# Designing a nanobody against a toxin-antitoxin translational repressor

The target is the cytotoxic translational repressor of a toxin-antitoxin stability system.

Target sequence: MYQVRYSKKAQKQIKKLDKSVQRFLFSWIDKHIDGSDNPRQFGKGLTGNHAREWRYRIGDYRLICDIEDDKLIILALEFGHRRDIYK

Starting nanobody, numbered sequentially along the chain: DVQLQASGGGSVQAGGSLRLSCVASQNVSRFTTIGWYRQVPGSQRERVALIVFDYAFYAGSVEGRFTISRDNAKNSIYLQMNNLKPEDSAVYYCRAQDDGEYWGQGTQVTVSS

Here is the predicted structure of the unmutated complex.
């Protein structure tokens, strides 16, 4: 099963958000992707300069990840509001 | 290098309680994620309880009976297990994660009818 990890950049971005947004984020991750056998069941692959990255839609927020299949790791790279993060 | 030492397992009758402990060789406040997992021989390891930042999450089968916590002063992670059932019998492993991932060696929990 895949495990979610958080980059230092993602940790800093998350810490700046309201507690309600943090709870919403972590509840969504716990329900849909952490411990999953199919991390790509949700979200979409990105293109261009970010073609190796995977994006999840979490309400009005976006979570950008690097999915490392050989290690069974979903590395959260960035988290933010849709108007501030990759469209 | 981080080392995790799990303890507190044992035998108990159904309805009983146990408290598992996991002592880290480093300050546990550094970890983004800490958790407890369990495994029965022949099955995949399953997630029991998890703290991500300050938010705790539990498997449905243990919610309301188990409580995960950490004590930064003692560099320890705990799992309080109440109202234990025979199906809770397993080897329990603690896990901690920051930039890396670390596992304890496991502690056996056996719950008899």
């Amino acid at each position: 099963m895949y495990q979610v990890r958080y980059s230092k950049k993602a940790q800093k971005q998350i810490k700046k958000l309201d507690k309600s947004v943090q709870r919403f984020l972590f509840s969504w991750i716990d329900k849909h992707i952490d411990g999953s056998d199919n991390p790509r069941q949700f979200g979409k692959g990105l293109t261009g300069n970010h073609a190796r990255e995977w994006r999840y839609r979490i309400g009005d927020y976006r979570l950008i990840c690097d999915i490392e299949d050989d290690k069974l790791i979903i590395l959260a790279l960035e988290f933010g509001h849709r108007r501030d993060i990759y469209k | 290098d981080v080392q995790l030492q799990a303890s507190g397992g044992g035998s108990v009758q159904a309805g009983g309680s146990l408290r598992l402990s996991c002592v880290a060789s480093q300050n546990v406040s550094r970890f983004t994620t800490i958790g407890w997992y369990r495994q029965v021989p022949g099955s995949q390891r399953e997630r029991v309880a998890l703290i991500v930042f300050d938010y705790a999450f539990y498997a449905g089968s243990v919610e309301g009976r188990f409580t995960i916590s950490r004590d930064n002063a003692k560099n320890s992670i705990y799992l309080q297990m109440n109202n234990l059932k025979p199906e809770d019998s397993a080897v329990y492993y603690c896990r901690a994660q920051d930039d890396g991932e670390y596992w304890g060696q496991g502690t056996q929990v056996t719950v008899s009818s």

All structures and binding effects described here are computed predictions rather than measurements.

## 1. T33D+Q97R

Problem: The nanobody's T33, in CDR1, grazes target Y6. Its Q97, in CDR3, hydrogen-bonds to the backbone of target V4 and rests against R5. How does T33D+Q97R bind compared with the starting design?

Solution: It is predicted to bind more weakly, so the starting design remains the incumbent. The mutant has no reliable pose. An arginine beside target R5 could cause repulsion, but neither change can be singled out.

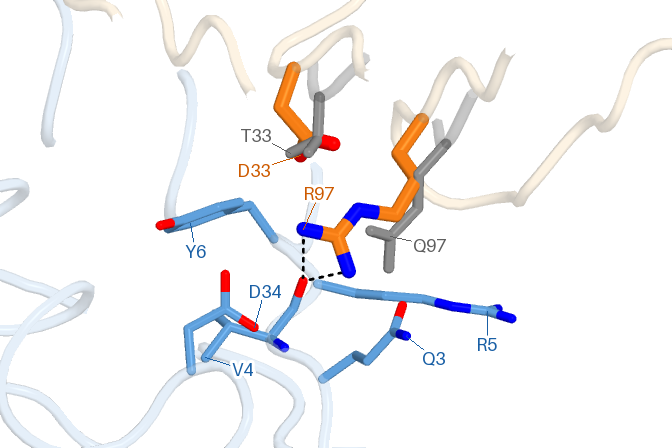
T33D+Q97R near target V4, R5 and Y6, with old side chains in gray, new ones in orange and target residues in blue. These views use one predicted model apiece and draw its polar contacts as dashes; the text counts only contacts that most of the models share.

## 2. F57Y+D99W

Problem: Binder F57, in CDR2, lies against target F26, S27 and D30. Binder D99, in CDR3, makes a backbone hydrogen bond to target R5 and a salt bridge with K8. True or false: F57Y+D99W binds about as well as the incumbent.

Solution: False; predicted binding is far worse, and the pair is dropped. The model cannot place this mutant with confidence. Losing the salt bridge or adding bulk might be responsible.

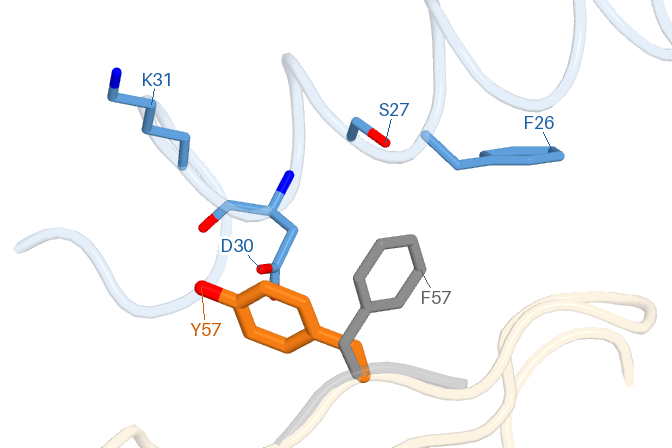
F57Y beside target F26, S27 and D30, with the mutant overlaid on the incumbent's pose.

## 3. T33P

Problem: Binder T33 has only marginal contact with Y6, on a target strand. Does T33P make a better binder?

Solution: No, it is predicted to be no different, and T33 stays. Proline sits more fully against Y6, but the extra contact apparently adds little.

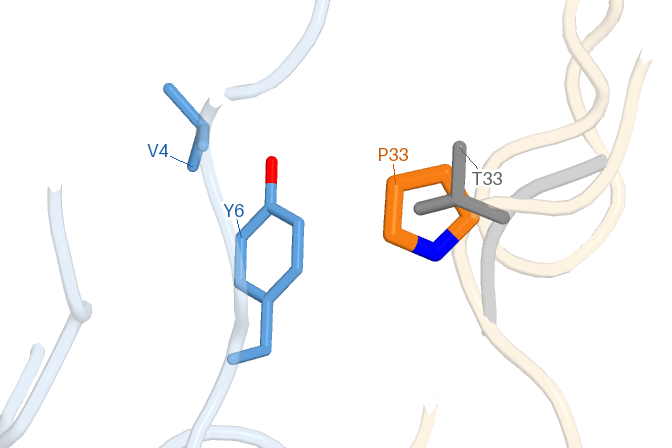
T33P near target V4 and Y6.

## 4. Y55F+E101D

Problem: Binder Y55, in CDR2, hydrogen-bonds to target Q22 and the K19 backbone while leaning on Q22, R23 and F26. Binder E101, in CDR3, has no stable contact. Would Y55F+E101D be an upgrade?

Solution: Yes, a predicted upgrade, and it becomes the incumbent. F55 gives up the hydrogen bonds but nestles against target K19, Q22, R23 and F26. Binder D54 gains a salt bridge with K19, and D101 brushes target Q3. This helical patch may prefer a plain nonpolar ring, though the two changes share the credit.

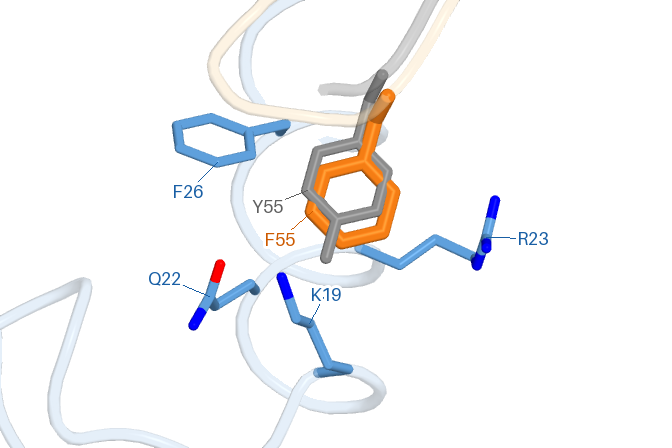
Y55F among target K19, Q22, R23 and F26.

## 5. V52A+R95Y

Problem: Binder V52, in CDR2, touches target Y6 and F26. Binder R95, in CDR3, lies along target Q3 and hydrogen-bonds to it. Describe how V52A+R95Y binds relative to the incumbent.

Solution: It is expected to bind more weakly and is discarded. A52 reaches only F26, and Y95 touches Q3 without the hydrogen bond. Either loss may outweigh what forms elsewhere: binder Y37 hydrogen-bonds to target Q3, binder F53 meets target Y6, and binder D101 pairs with target R5.

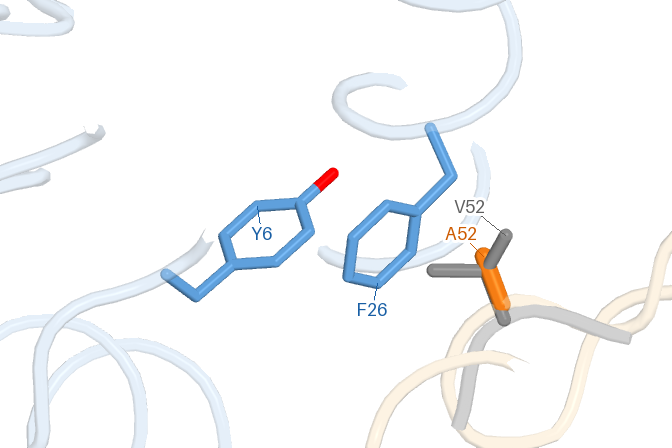
V52A beside target Y6 and F26.

## 6. F55E

Problem: Binder F55 rests against target K19, Q22, R23 and F26. The claim is that F55E leaves binding about the same. True or false?

Solution: False; the mutant is predicted to bind far worse, so F55 stays. E55 forms salt bridges with K19 and R23 but leaves Q22 and F26, and binder F57 loses target D30. Charge pairs, which compete with water, seem a poor trade for the ring's nonpolar surface.

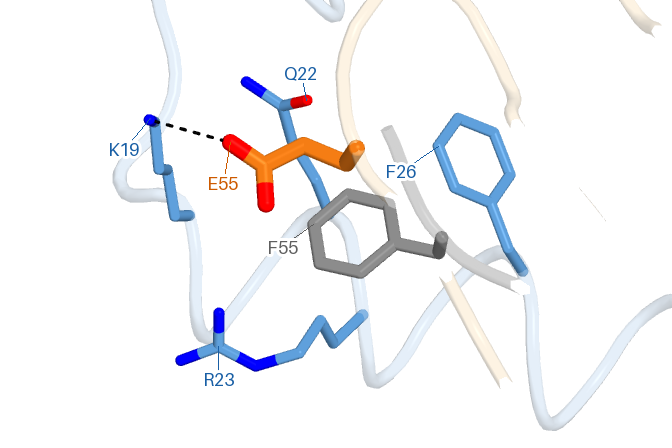
F55E among target K19, Q22, R23 and F26.

## 7. F55W

Problem: The same binder ring, F55, spans the target patch of K19, Q22, R23 and F26. Does F55W improve the binder?

Solution: No, predicted binding is worse, and the incumbent stands. W55 keeps K19, R23 and F26 but loses Q22, while binder W103 picks up target Q3. The larger ring probably fits less neatly, suggesting that shape matters as well as aromatic character.

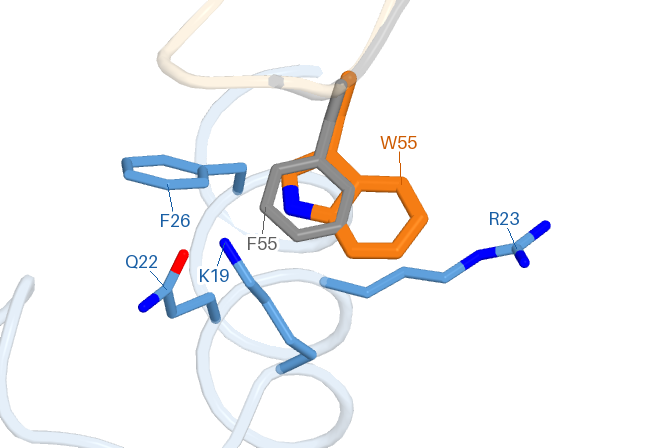
F55W among target K19, Q22, R23 and F26.

## 8. D98Y

Problem: Binder D98, in CDR3, just skims target R5. Suppose D98Y is swapped in. Is that an upgrade?

Solution: No, the prediction is more of a wash, and D98 stays. Y98 hydrogen-bonds through its backbone to target Q11. Binder R95 also bonds to the target's V4 backbone, and binder W103 touches target Q3. The contacts do not explain why these additions bring no gain.

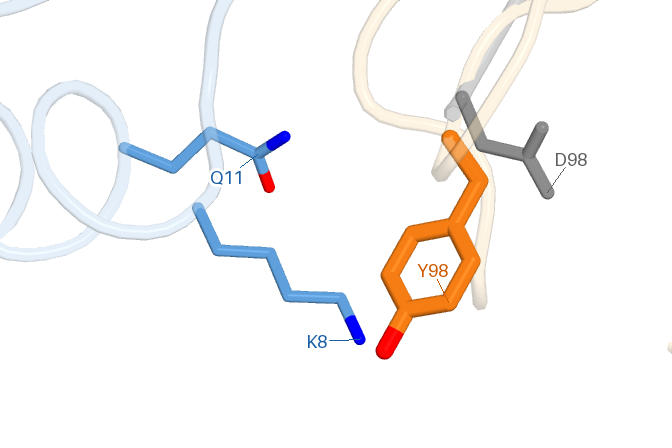
D98Y near target K8 and Q11.

## 9. F53D

Problem: Binder F53, in CDR2, sits among the target's helical residues Q11, I14, K15 and F26. How does F53D bind compared with the incumbent?

Solution: It is predicted to bind far more weakly and is rejected. No dependable pose emerges. The ring likely anchors the binder against nonpolar I14 and F26, which a small, charged aspartate cannot do, even with K15 nearby.

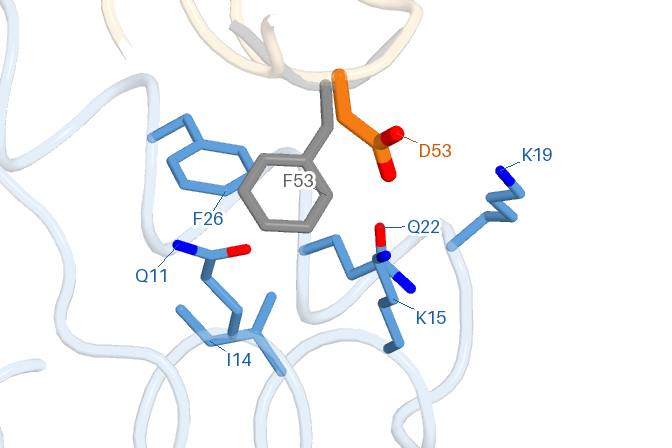
F53D near target Q11, I14, K15 and F26, with the mutant overlaid on the incumbent's pose.

## 10. D101L

Problem: Binder D101 lightly touches target Q3. True or false: D101L and the incumbent bind about equally.

Solution: True, according to the prediction, so D101 is kept. L101 is just as peripheral to Q3, and binder R95 no longer lies along that residue. In this design, position 101 seems too loosely engaged for its charge to matter much.

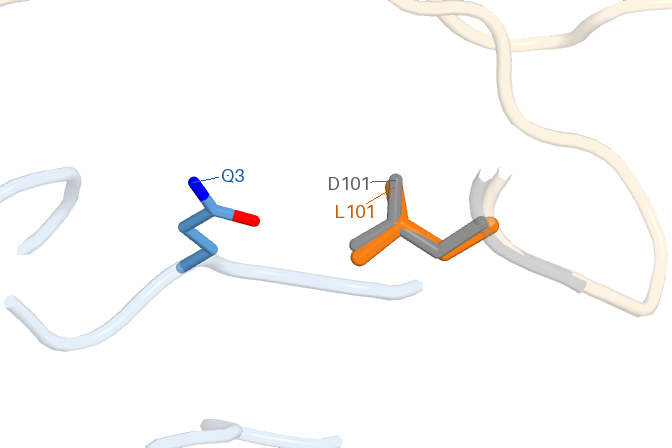
D101L beside target Q3.

## 11. L50I+V52S

Problem: Binder L50, in CDR2, grazes target D34, and binder V52 contacts target Y6 and F26. Does L50I+V52S make a better binder?

Solution: No, a worse one by prediction, and it is set aside. I50 only skims target D30 and D34, while S52 keeps F26 but loses Y6. Alanine at 52 lost the same contact, hinting that valine's bulk helps bridge these rings, though both mutants carry a second change.

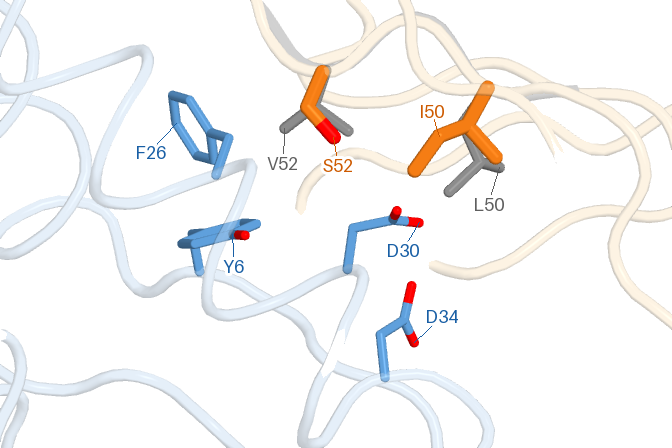
L50I+V52S near target Y6, F26, D30 and D34.

## 12. F57R

Problem: Binder F57 covers F26, S27 and D30 on a target helix. Would swapping in F57R be an upgrade?

Solution: No, a predicted downgrade, so F57 stays. R57 keeps S27 and forms a salt bridge with D30, but loses F26. At target Y6, binder F53 gains contact and binder V52 loses it. As at position 55, a ring against target F26 appears to be worth more than a charge pair.

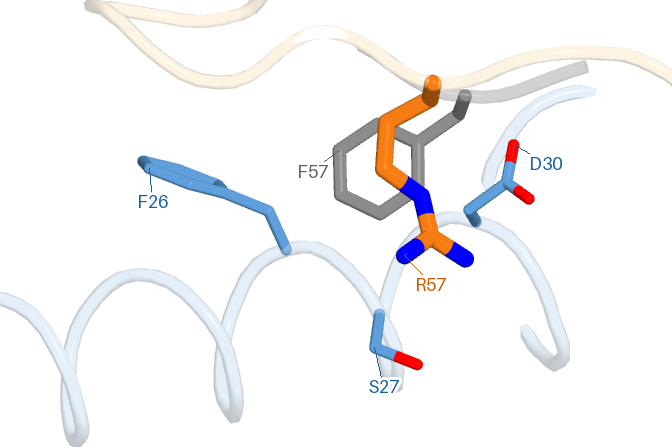
F57R beside target F26, S27 and D30.

## 13. Q97I

Problem: In the incumbent, binder Q97 rests against R5 on a target strand. Describe how Q97I binds by comparison.

Solution: It is predicted to bind more tightly and becomes the incumbent. I97 still lies against R5, binder D101 now forms a salt bridge with that arginine, and binder F53 reaches target Y6. Those gains also appeared with V52A+R95Y, so they are no guarantee of improvement. Isoleucine may simply suit the nonpolar stem of R5 better than glutamine does.

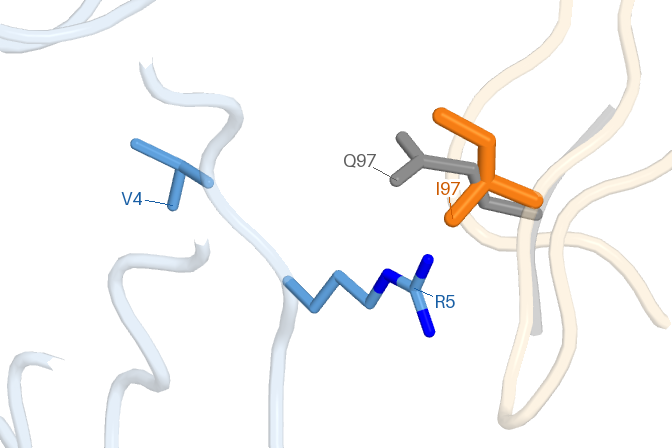
Q97I near target V4 and R5.

## 14. F55S

Problem: Binder F55 still lies against target K19, Q22, R23 and F26. The claim is that F55S binds about as well as the incumbent. True or false?

Solution: False; computed binding is far worse, and F55 is retained. S55 hardly reaches R23 and F26, and a new backbone hydrogen bond from binder A56 to target R23 does not compensate. Together with glutamate and tryptophan, serine suggests that this patch needs nonpolar bulk of about phenylalanine's size.

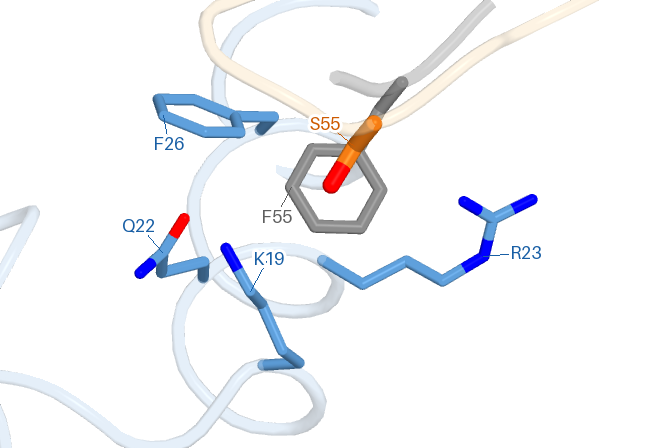
F55S among target K19, Q22, R23 and F26.

## 15. L50H

Problem: Binder L50 makes only glancing contact with target D34. Does L50H make a better binder?

Solution: Yes, it is predicted to, and it becomes the incumbent. H50 hydrogen-bonds to target D30. A polar side chain probably suits this acidic area, and unlike F57R, this change engages D30 without giving up a ring against target F26.

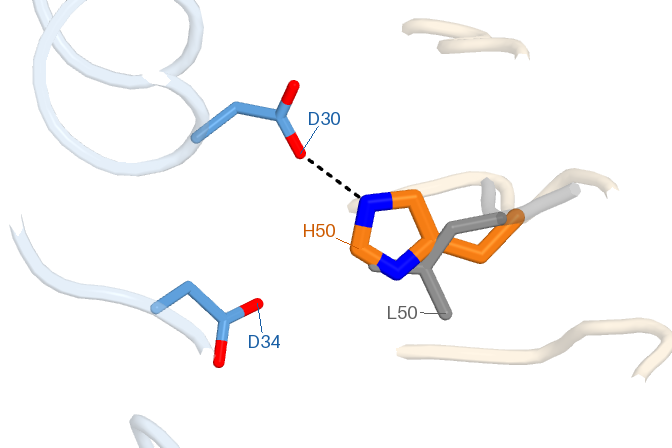
L50H near target D30 and D34.

## 16. F57Y

Problem: Binder F57 contacts target F26, S27 and D30. Suppose F57Y is introduced alone. Is that an upgrade?

Solution: No, it is a predicted wash, and F57 stays. Y57 preserves those contacts and hydrogen-bonds to the side chain and backbone of S27, while binder R95 settles against target Q3. The new bonds may only repay the cost of taking the hydroxyl out of water. This tolerance points to D99W as the likelier problem in mutant 2, although the surrounding design has since changed.

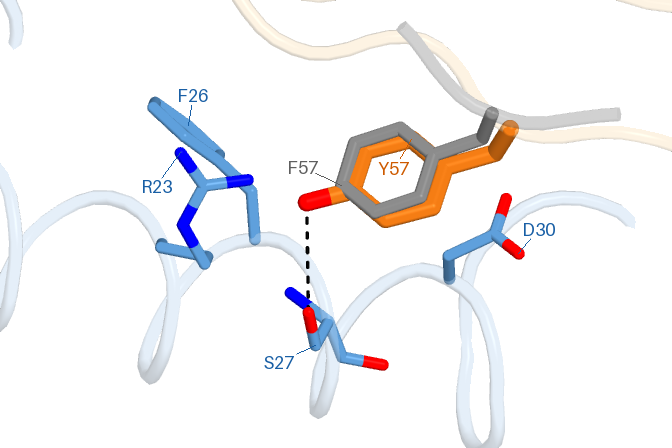
F57Y beside target R23, F26, S27 and D30.

## 17. G100S

Problem: Binder G100, in CDR3, brushes target R5. How does G100S bind compared with the incumbent?

Solution: It is expected to bind about the same, so G100 stays. S100 also just brushes R5, and its small side chain apparently finds nothing useful to do.

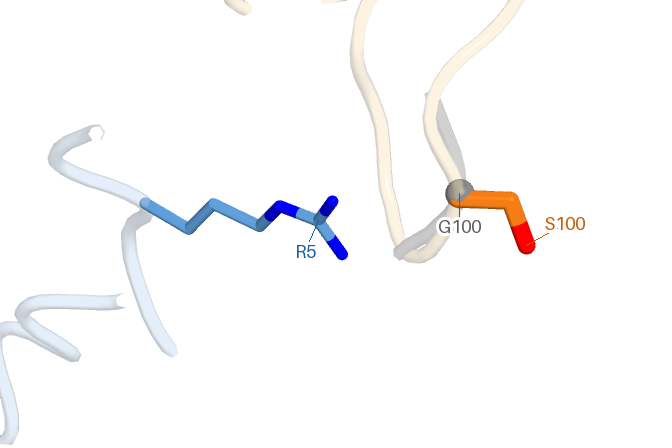
G100S beside target R5.

## The final design

The best design carries L50H+Y55F+Q97I+E101D. Its interface is modelled with confidence, and it is predicted to bind far better than the starting nanobody.

Final sequence: DVQLQASGGGSVQAGGSLRLSCVASQNVSRFTTIGWYRQVPGSQRERVAHIVFDFAFYAGSVEGRFTISRDNAKNSIYLQMNNLKPEDSAVYYCRAIDDGDYWGQGTQVTVSS

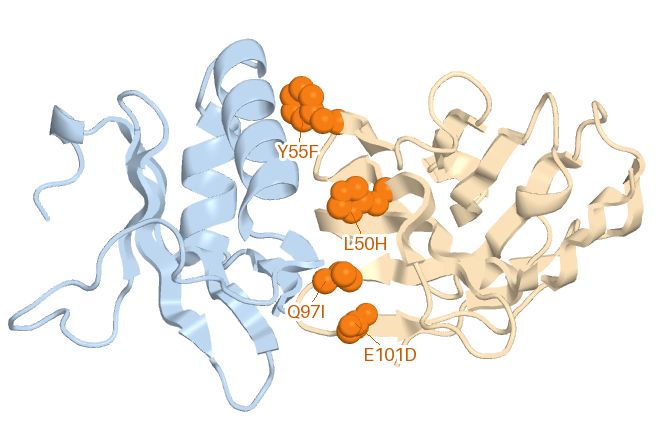
The final complex, with the target in pale blue, the binder in pale orange and the side chains that differ from the start as orange spheres.

## What this target wants

The predictions favor a nonpolar CDR2 cluster around target F26. Binder F53 covers target Y6, Q11, I14, K15 and F26, while binder F55 fits the patch formed by K19, Q22, R23 and F26. Binder position 57 does best with a ring, either phenylalanine or tyrosine. Valine at 52 seems worth keeping, though it is never changed alone.

Polar contacts frame this cluster. Histidine is favored at binder position 50, where it bonds to target D30. The modelled complex also pairs the binder's framework R47 with target D30 and D34, and binder D54 with target K19. Along the target strand, the predictions favor isoleucine at binder position 97 against R5. Binder D99 and D101 also engage that arginine, and binder R95 bonds to target Q3.

The predictions argue against replacing the rings at binder positions 53, 55 and 57 with charged residues, even where a salt bridge is available, and against serine or tryptophan at 55. The single changes tried at binder positions 33, 98, 100 and 101 make little predicted difference, and extra contacts alone are no sure sign of a better design.